The target is a bacterial acyl carrier protein: MNERNNLSNTSNAANDNVVLADLGTMIREVIGEEWAEDVPIEMETSFAKDLELESIEFVALAERLKEKFGKEVDFAGWLGSMELEQILQLRVGQLVEFIVRCNSASPTA

The starting binder is a nanobody (VHH), numbered sequentially along its chain: DVQLQASGGGSVQAGGSLRLSCVASQNIFRFIAVGWYRQVPGSQRERVALIFRETAHYAGSVEGRFTISRDNAKNSIYLQMNNLKPEDSAVYYCRAIRRSSYWGQGTQVTVSS

Folding the sequences together gives this model.
Amino acid sequence: MNERNNLSNTSNAANDNVVLADLGTMIREVIGEEWAEDVPIEMETSFAKDLELESIEFVALAERLKEKFGKEVDFAGWLGSMELEQILQLRVGQLVEFIVRCNSASPTA
Amino acid sequence: DVQLQASGGGSVQAGGSLRLSCVASQNIFRFIAVGWYRQVPGSQRERVALIFRETAHYAGSVEGRFTISRDNAKNSIYLQMNNLKPEDSAVYYCRAIRRSSYWGQGTQVTVSS
């Protein structure tokens, strides 16, 4: 497959941008603090280091992800498969990619 | 809690410069973000400049004219404002973010034609 004729690759890149925007909204809502509206949330943004999210915010985010993307996006299970060090270094972009993979793996949904 | 003391405002003619300073009252050096905001009566407070992830971000209206910096040793945040315009007139508030948001009391900047 060549890159010029692969509209699915273009759709995935555009889908990444849409998913990132949706995640940004959800993340700001689960932080629930006024400052979150002013901080950029990008693919390289770290949940723990940059945003200082803790377990309660991750639980809240998991619930919103289920509501938005359905049961196929099992964020809690995905986090449960990681070592603590991986979670501490987790970036927003890794979650974007996870969501996109989950949506791609459910062709009947 | 963290208290922020803003200073450096004043009156200046268009084209002039001012440097705003903001000193934190407590020994807290690990802000995830620091910034400057401004507000004119009847308008929402707007972000002017913010340092986040070691990168400075600016409102389009001030880009190239304003520079934000921080000095962790002095527990201070600065805003260098060059080529000032009458539309830059506002109360300027410093802000520091670590788990919650801390605001300075504001310093008035007035730019006359």

The site is strongly acidic. The target's Glu34, Asp38, Asp50 and Glu52 lie around a nonpolar patch formed by its Trp35, Val39 and Pro40, with more glutamates nearby. All structures and binding effects here are predictions, obtained by evaluating modelled interfaces, and none is measured. Each trial edits the template, meaning the best binder so far, and its edits carry forward only if it improves on that template.

Trial 1. Would swapping the template for the Ile32Met/Arg99Leu/Ser100Gly variant give a better binder?

Result: No, a predicted setback. In the template, Ile32 in CDR1 rests against the target's Trp35, Asp50 and Glu52, while Arg99 in CDR3 meets Glu52 and Ser100 grazes Trp35. The variant cannot be placed reliably, so its contacts are unknown. Removing a positive charge beside a glutamate is one plausible cost.

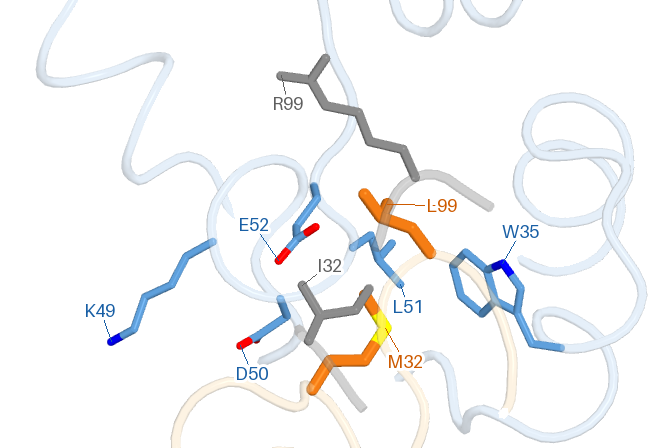
Arg99Leu and Ile32Met near the target's Trp35, Asp50 and Glu52, with old side chains gray, new ones orange and target residues blue. Throughout, dashed lines are the polar contacts of just the one model drawn; the text follows the consensus of the predictions, so the two can differ.

Trial 2. What happens to binding when Ile32Val/Leu50Val/Arg98Tyr is introduced?

Result: Predicted binding decreases, and no clear binding position emerges. Leu50 in CDR2 only brushes the target's Asp38 and Pro40, and Arg98 in CDR3 brushes its Glu52. Shortening two nonpolar side chains and removing a charge could each contribute.

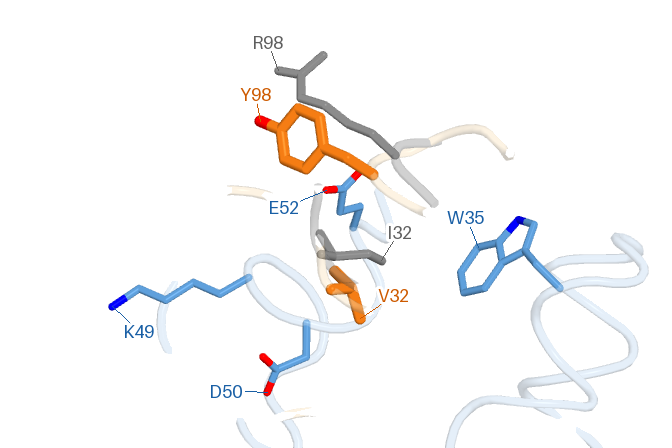
Ile32Val and Arg98Tyr with the target's Trp35, Asp50 and Glu52.

Trial 3. After His57Leu/Ser101Trp, does the binder hold the target more or less tightly?

Result: Less tightly, the prediction suggests. The template's His57 in CDR2 lies against the target's Pro40, and Ser101 in CDR3 skims its Trp35. The variant's placement is uncertain. Leucine gives up a polar ring, and tryptophan may be too bulky.

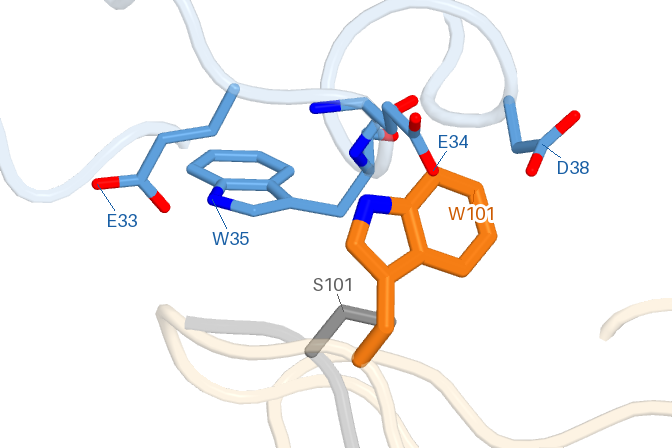
Ser101Trp beside the target's Glu34, Trp35 and Asp38.

Trial 4. Is there any binding benefit from Leu50Ile/Ser101Val?

Result: None; it is a predicted liability, with no dependable model of the complex. Both original residues touch the target only lightly, Leu50 at Asp38 and Pro40, and Ser101 at Trp35. Those contacts do not explain the loss.

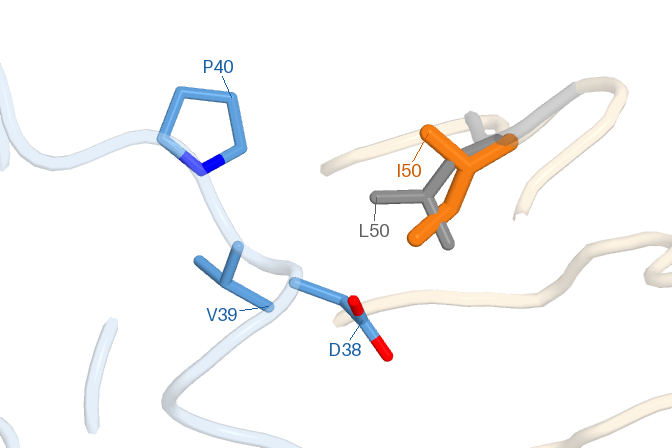
Leu50Ile, laid onto the template's pose, with the target's Asp38, Val39 and Pro40.

Trial 5. What is the verdict on Ile32Lys/Leu50Lys/Arg53Asn?

Result: Detrimental, as modelled, and the binder's position is unresolved. Asparagine cannot reproduce the salt bridge between Arg53 in CDR2 and the target's Asp50. The lysines replace nonpolar side chains, and extra positive charge evidently does not guarantee a gain on this acidic surface.

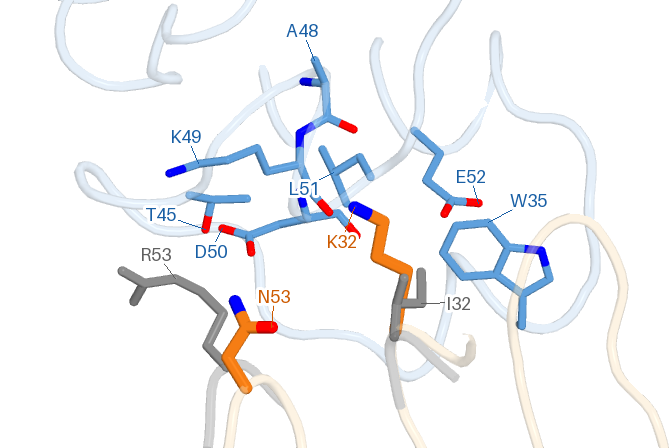
Ile32Lys and Arg53Asn, laid onto the template's pose, near the target's Trp35, Lys49 and Asp50.

Trial 6. How does Ile32Val/Phe52Lys/Arg99Tyr alter recognition of the target?

Result: Predicted recognition worsens, without a trustworthy pose. The template's Phe52 in CDR2 covers the target's Val39, Pro40 and Asp50, a partly nonpolar surface that may suit lysine poorly. Ile32 also shrinks and position 99 loses its charge, so the cause stays open.

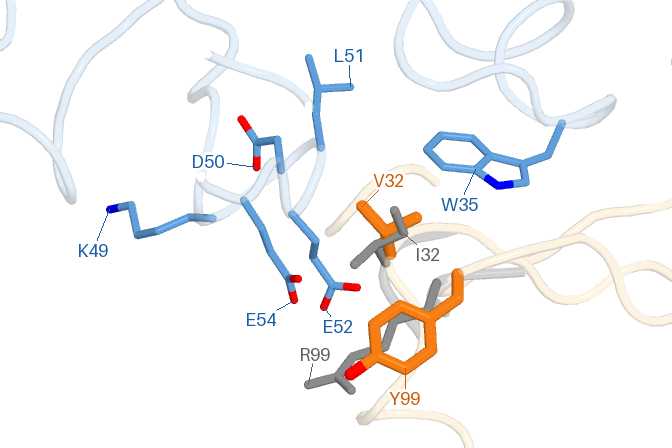
Arg99Tyr and Ile32Val, laid onto the template's pose, with the target's Trp35, Asp50 and Glu52.

Trial 7. Would the His57Phe/Arg95Ile/Ser100Trp variant improve on the template?

Result: No, a computed setback, and the complex is poorly defined. Arg95 in CDR3 lies against the target's Trp35 and forms a salt bridge with its Asp38. Isoleucine cannot pair with that charge, a likely cost, though the new aromatic rings may also interfere.

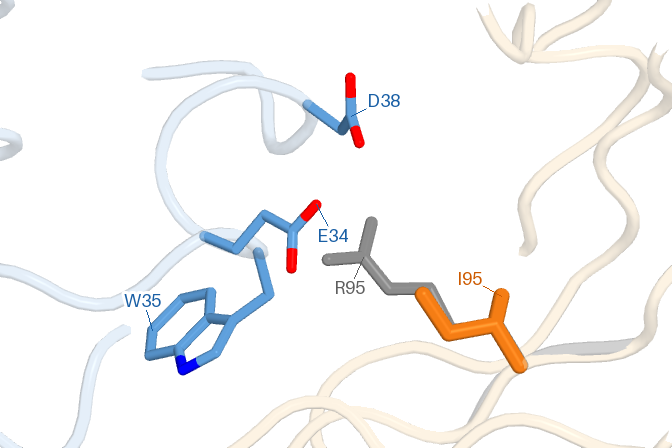
Arg95Ile, laid onto the template's pose, by the target's Glu34, Trp35 and Asp38.

Trial 8. What happens to binding with Arg53Thr alone?

Result: Binding is predicted to decrease, and the variant finds no convincing pose. This single edit shows that Arg53 matters. Short, neutral threonine probably cannot replace its reach to the target's Glu44 and Asp50.

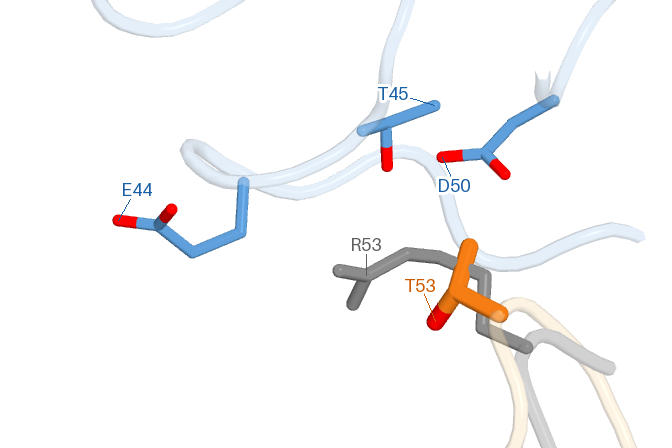
Arg53Thr with the target's Glu44, Thr45 and Asp50.

Trial 9. After Ile32Trp/Arg98Lys/Arg99Gly, is binding tighter or looser?

Result: Looser, by prediction, with no reliable view of the new contacts. Lysine preserves the charge at 98, but glycine removes the side chain that meets the target's Glu52. Tryptophan may also crowd the space Ile32 fills beside the target's Trp35.

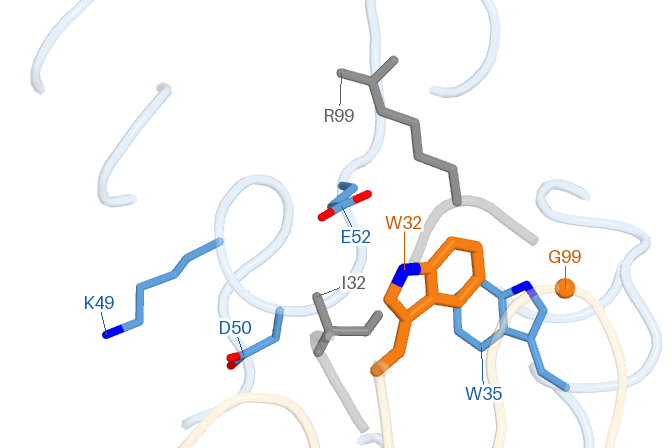
Ile32Trp and Arg99Gly near the target's Trp35, Asp50 and Glu52.

Trial 10. Does Ile32Pro/Thr55Arg/Ser100Gly bring any binding benefit?

Result: Yes, a predicted benefit, and this variant becomes the template. Pro32 touches less than isoleucine did, just skimming the target's Lys49 and Asp50. Arg55 in CDR2 reaches toward its Glu42, where threonine had no steady partner, and Gly100 still grazes Trp35. The binder's Phe52 and Ile97 gain contact with the target's Thr45 and Val39, respectively. Altered loop shape or the added charge may help, but no edit can be credited separately.

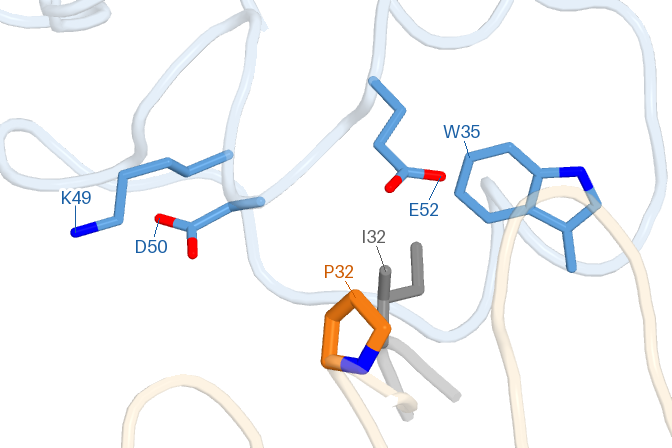
Ile32Pro beside the target's Trp35, Lys49, Asp50 and Glu52.

Trial 11. What is the verdict on Arg95Phe/Arg99Met?

Result: Strongly detrimental, as computed. In this template, Arg95 pairs with the target's Asp38, while Arg99 lies along its Trp35 and forms salt bridges with Glu54 and Glu57. Neutral replacements cannot supply those charge pairs, which probably explains why no credible pose remains.

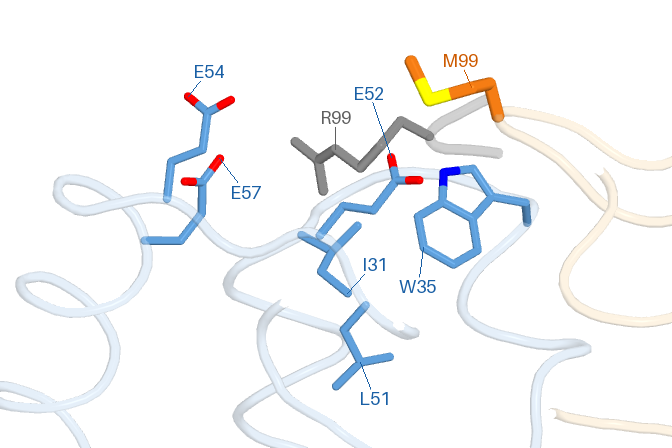
Arg99Met among the target's Trp35, Glu52, Glu54 and Glu57.

Trial 12. How does Ala33Phe/Arg53Thr change recognition?

Result: Recognition is predicted to worsen. Phe33 in CDR1 reaches the target's Val39, Pro40, Asp50 and Leu51, where alanine made no steady contact, though the binder's Phe52 loses Val39. Thr53 gives up arginine's salt bridge to the target's Asp50 and hydrogen bond to the Glu44 backbone. Given trial 8, threonine is the likelier culprit.

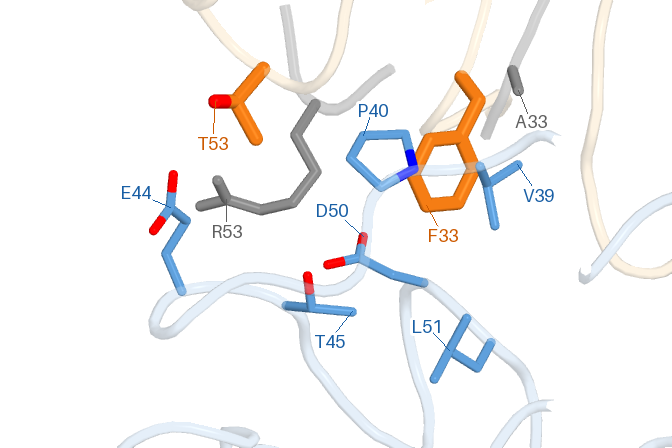
Ala33Phe and Arg53Thr with the target's Val39, Pro40, Glu44 and Asp50.

Trial 13. Would swapping in Leu50Val/Arg99Ile/Gly100Arg improve the binder?

Result: No, a large predicted setback, with the pose left uncertain. Leu50, now resting on the target's Pro40, is shortened, and Arg99 can no longer pair with its Glu54 and Glu57. An arginine one position along does not rescue the variant, suggesting that placement of the charge matters.

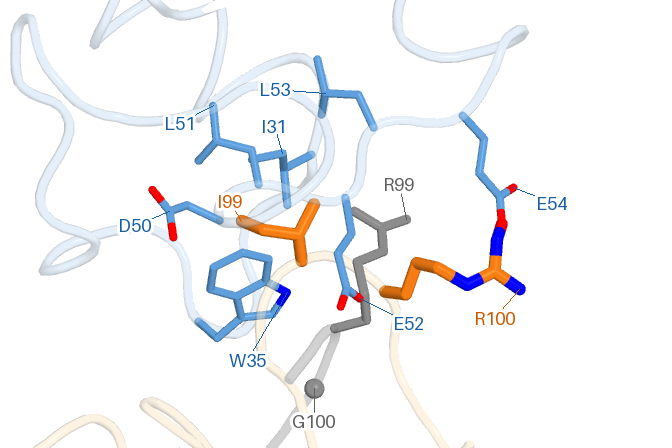
Arg99Ile and Gly100Arg near the target's Trp35, Glu52 and Glu54.

Trial 14. What happens to binding with Leu50Val alone?

Result: Predicted binding decreases. Leucine sits against the target's Pro40, whereas valine makes no steady contact. Being a carbon shorter and branched nearer the backbone, it apparently falls short of that ring.

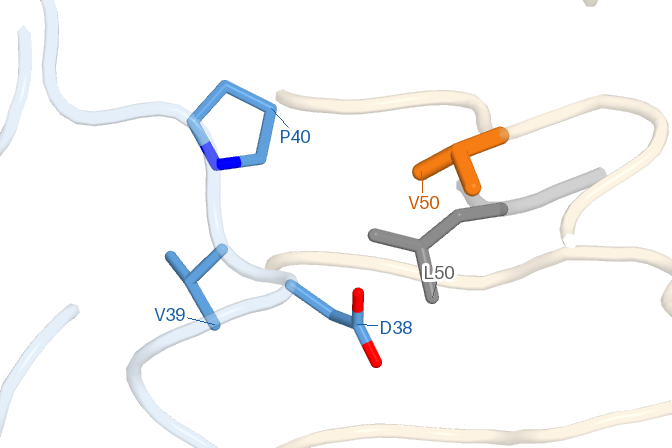
Leu50Val facing the target's Asp38, Val39 and Pro40.

Trial 15. After Ala56Leu, does the binder hold on more or less tightly?

Result: Less tightly, according to the model. Neither residue at this CDR2 position makes steady contact with the target. The binder's framework Tyr37 loses its hydrogen bond to the target's Asp38, so any effect seems indirect.

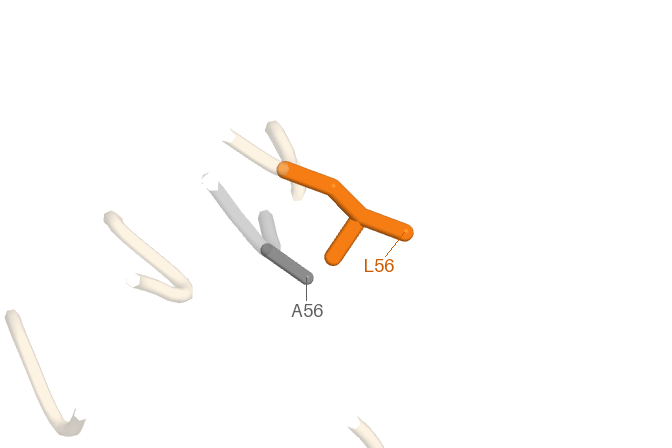
Ala56Leu, with no target residue close enough to be drawn.

Trial 16. Is there any binding benefit from Ala33Phe/Phe52Asn?

Result: Yes, a large predicted benefit, and both edits enter the template. Phe33 covers the target's Val39, Pro40 and Asp50, largely the surface Phe52 occupied, while Asn52 only brushes Asp50. The binder's Leu50 gains contact with Val39 and His57 hydrogen-bonds to the target's Glu42, although Arg53 loses its salt bridge to Asp50. The patch may prefer a ring arriving from position 33, with a smaller neighbour making room, but neither edit is tested alone.

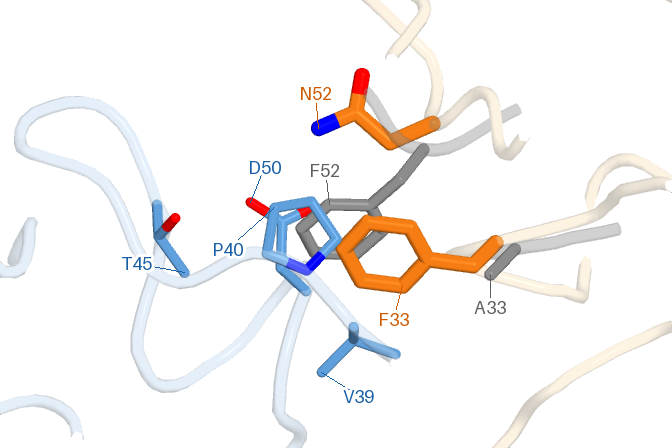
Phe52Asn and Ala33Phe over the target's Val39, Pro40 and Asp50.

Trial 17. What is the verdict on Leu50Val/His57Asn/Arg98Ser?

Result: Detrimental, by prediction. Val50 loses leucine's packing against the target's Val39. Asn57 keeps the hydrogen bond to its Glu42 but no longer lies against that residue, and Ser98 reduces a salt bridge with Glu52 to a hydrogen bond. The binder's Arg99 also slips off the target's Trp35. New polar contacts elsewhere apparently do not compensate.

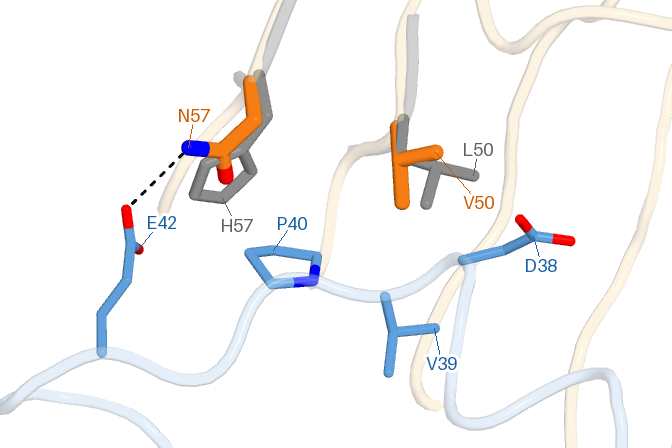
His57Asn and Leu50Val with the target's Val39, Pro40 and Glu42.

Trial 18. How does Ala56Leu alter recognition in the current template?

Result: Predicted recognition improves, and the edit is kept. Leu56 still has no steady target partner, and the binder's Tyr37 again loses its bond to Asp38. This time Arg53 regains its salt bridge with the target's Asp50, and Leu50 shifts from the target's Val39 to Pro40. The contrast with trial 15 suggests an indirect effect that depends on the surrounding CDR2 sequence.

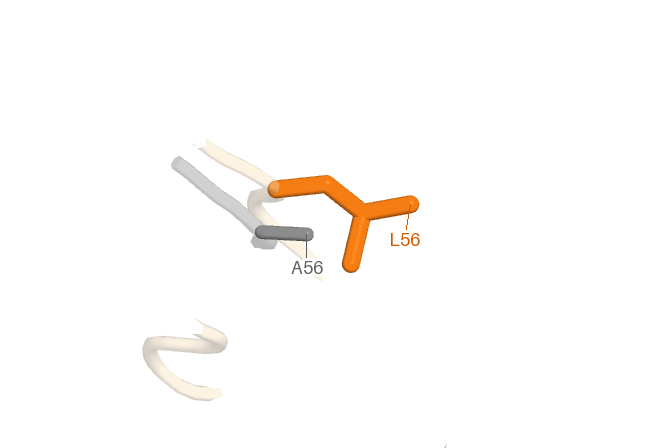
Ala56Leu, shown without target residues because none lies close enough.

Trial 19. Would the Phe33Leu/Arg53His/Arg95Lys variant improve on the template?

Result: No, a large computed setback. Leu33 keeps the target's Val39 and Pro40 but loses Asp50. His53 offers a hydrogen bond to Asp50 in place of a salt bridge and misses the Glu44 backbone. Lys95 pairs with the target's Asp38, whereas arginine also engages Glu34. The binder's Asn52 loses its hydrogen bond to Asp50 too. Each replacement resembles the original but covers less, and the losses probably add up.

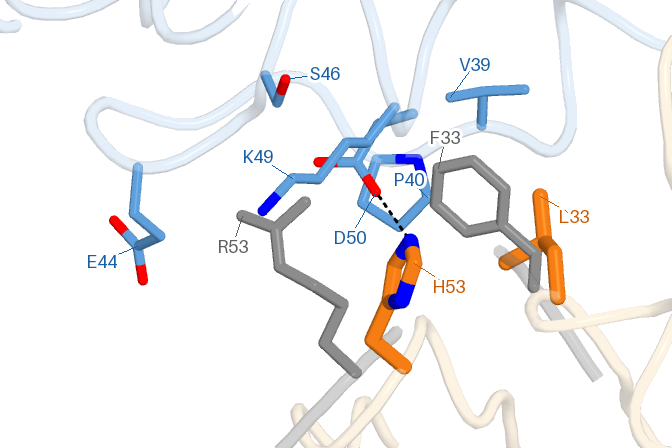
Phe33Leu and Arg53His near the target's Val39, Pro40, Glu44 and Asp50.

The best design comes from trial 18 and carries Ile32Pro/Ala33Phe/Phe52Asn/Thr55Arg/Ala56Leu/Ser100Gly. It is predicted to bind far better than the start, with a confidently modelled interface.

Its sequence is: DVQLQASGGGSVQAGGSLRLSCVASQNIFRFPFVGWYRQVPGSQRERVALINRERLHYAGSVEGRFTISRDNAKNSIYLQMNNLKPEDSAVYYCRAIRRGSYWGQGTQVTVSS

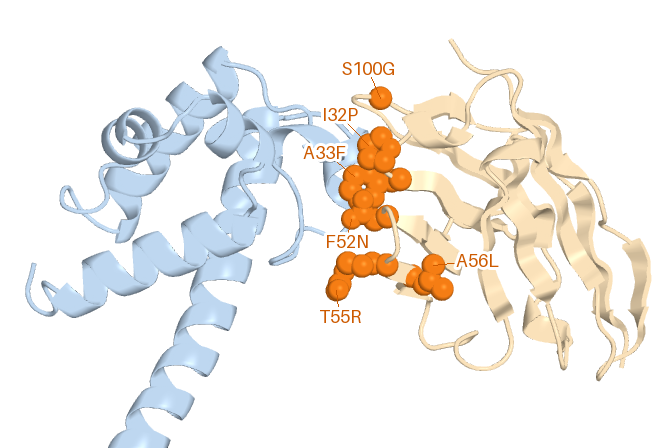
The final complex, with the target pale blue, the binder pale orange and side chains that differ from the start as orange spheres.

Against this target, the predictions favor nonpolar cover for its Trp35, Val39 and Pro40, surrounded by well-placed arginines. The cover comes from an aromatic ring at binder position 33, paired with a small polar residue at 52, along with leucine at 50 and isoleucine at 97. Arg53 reaches the target's Asp50 and Glu44 backbone, Arg55 and His57 meet Glu42, Arg95 pairs with Glu34 and Asp38, Arg98 with Glu52, and Arg99 with Glu54 and Glu57. Pro32 and Gly100 are favored only as part of a group, and Leu56 only in the later template.

The predictions argue against shortening Leu50 or replacing Arg53, each of which costs even as a single edit. Every variant that replaces Arg95, Arg98, Arg99 or His57 also fares worse, though always alongside other edits. Charge or bulk added elsewhere is no dependable substitute for side chains that reach these particular partners.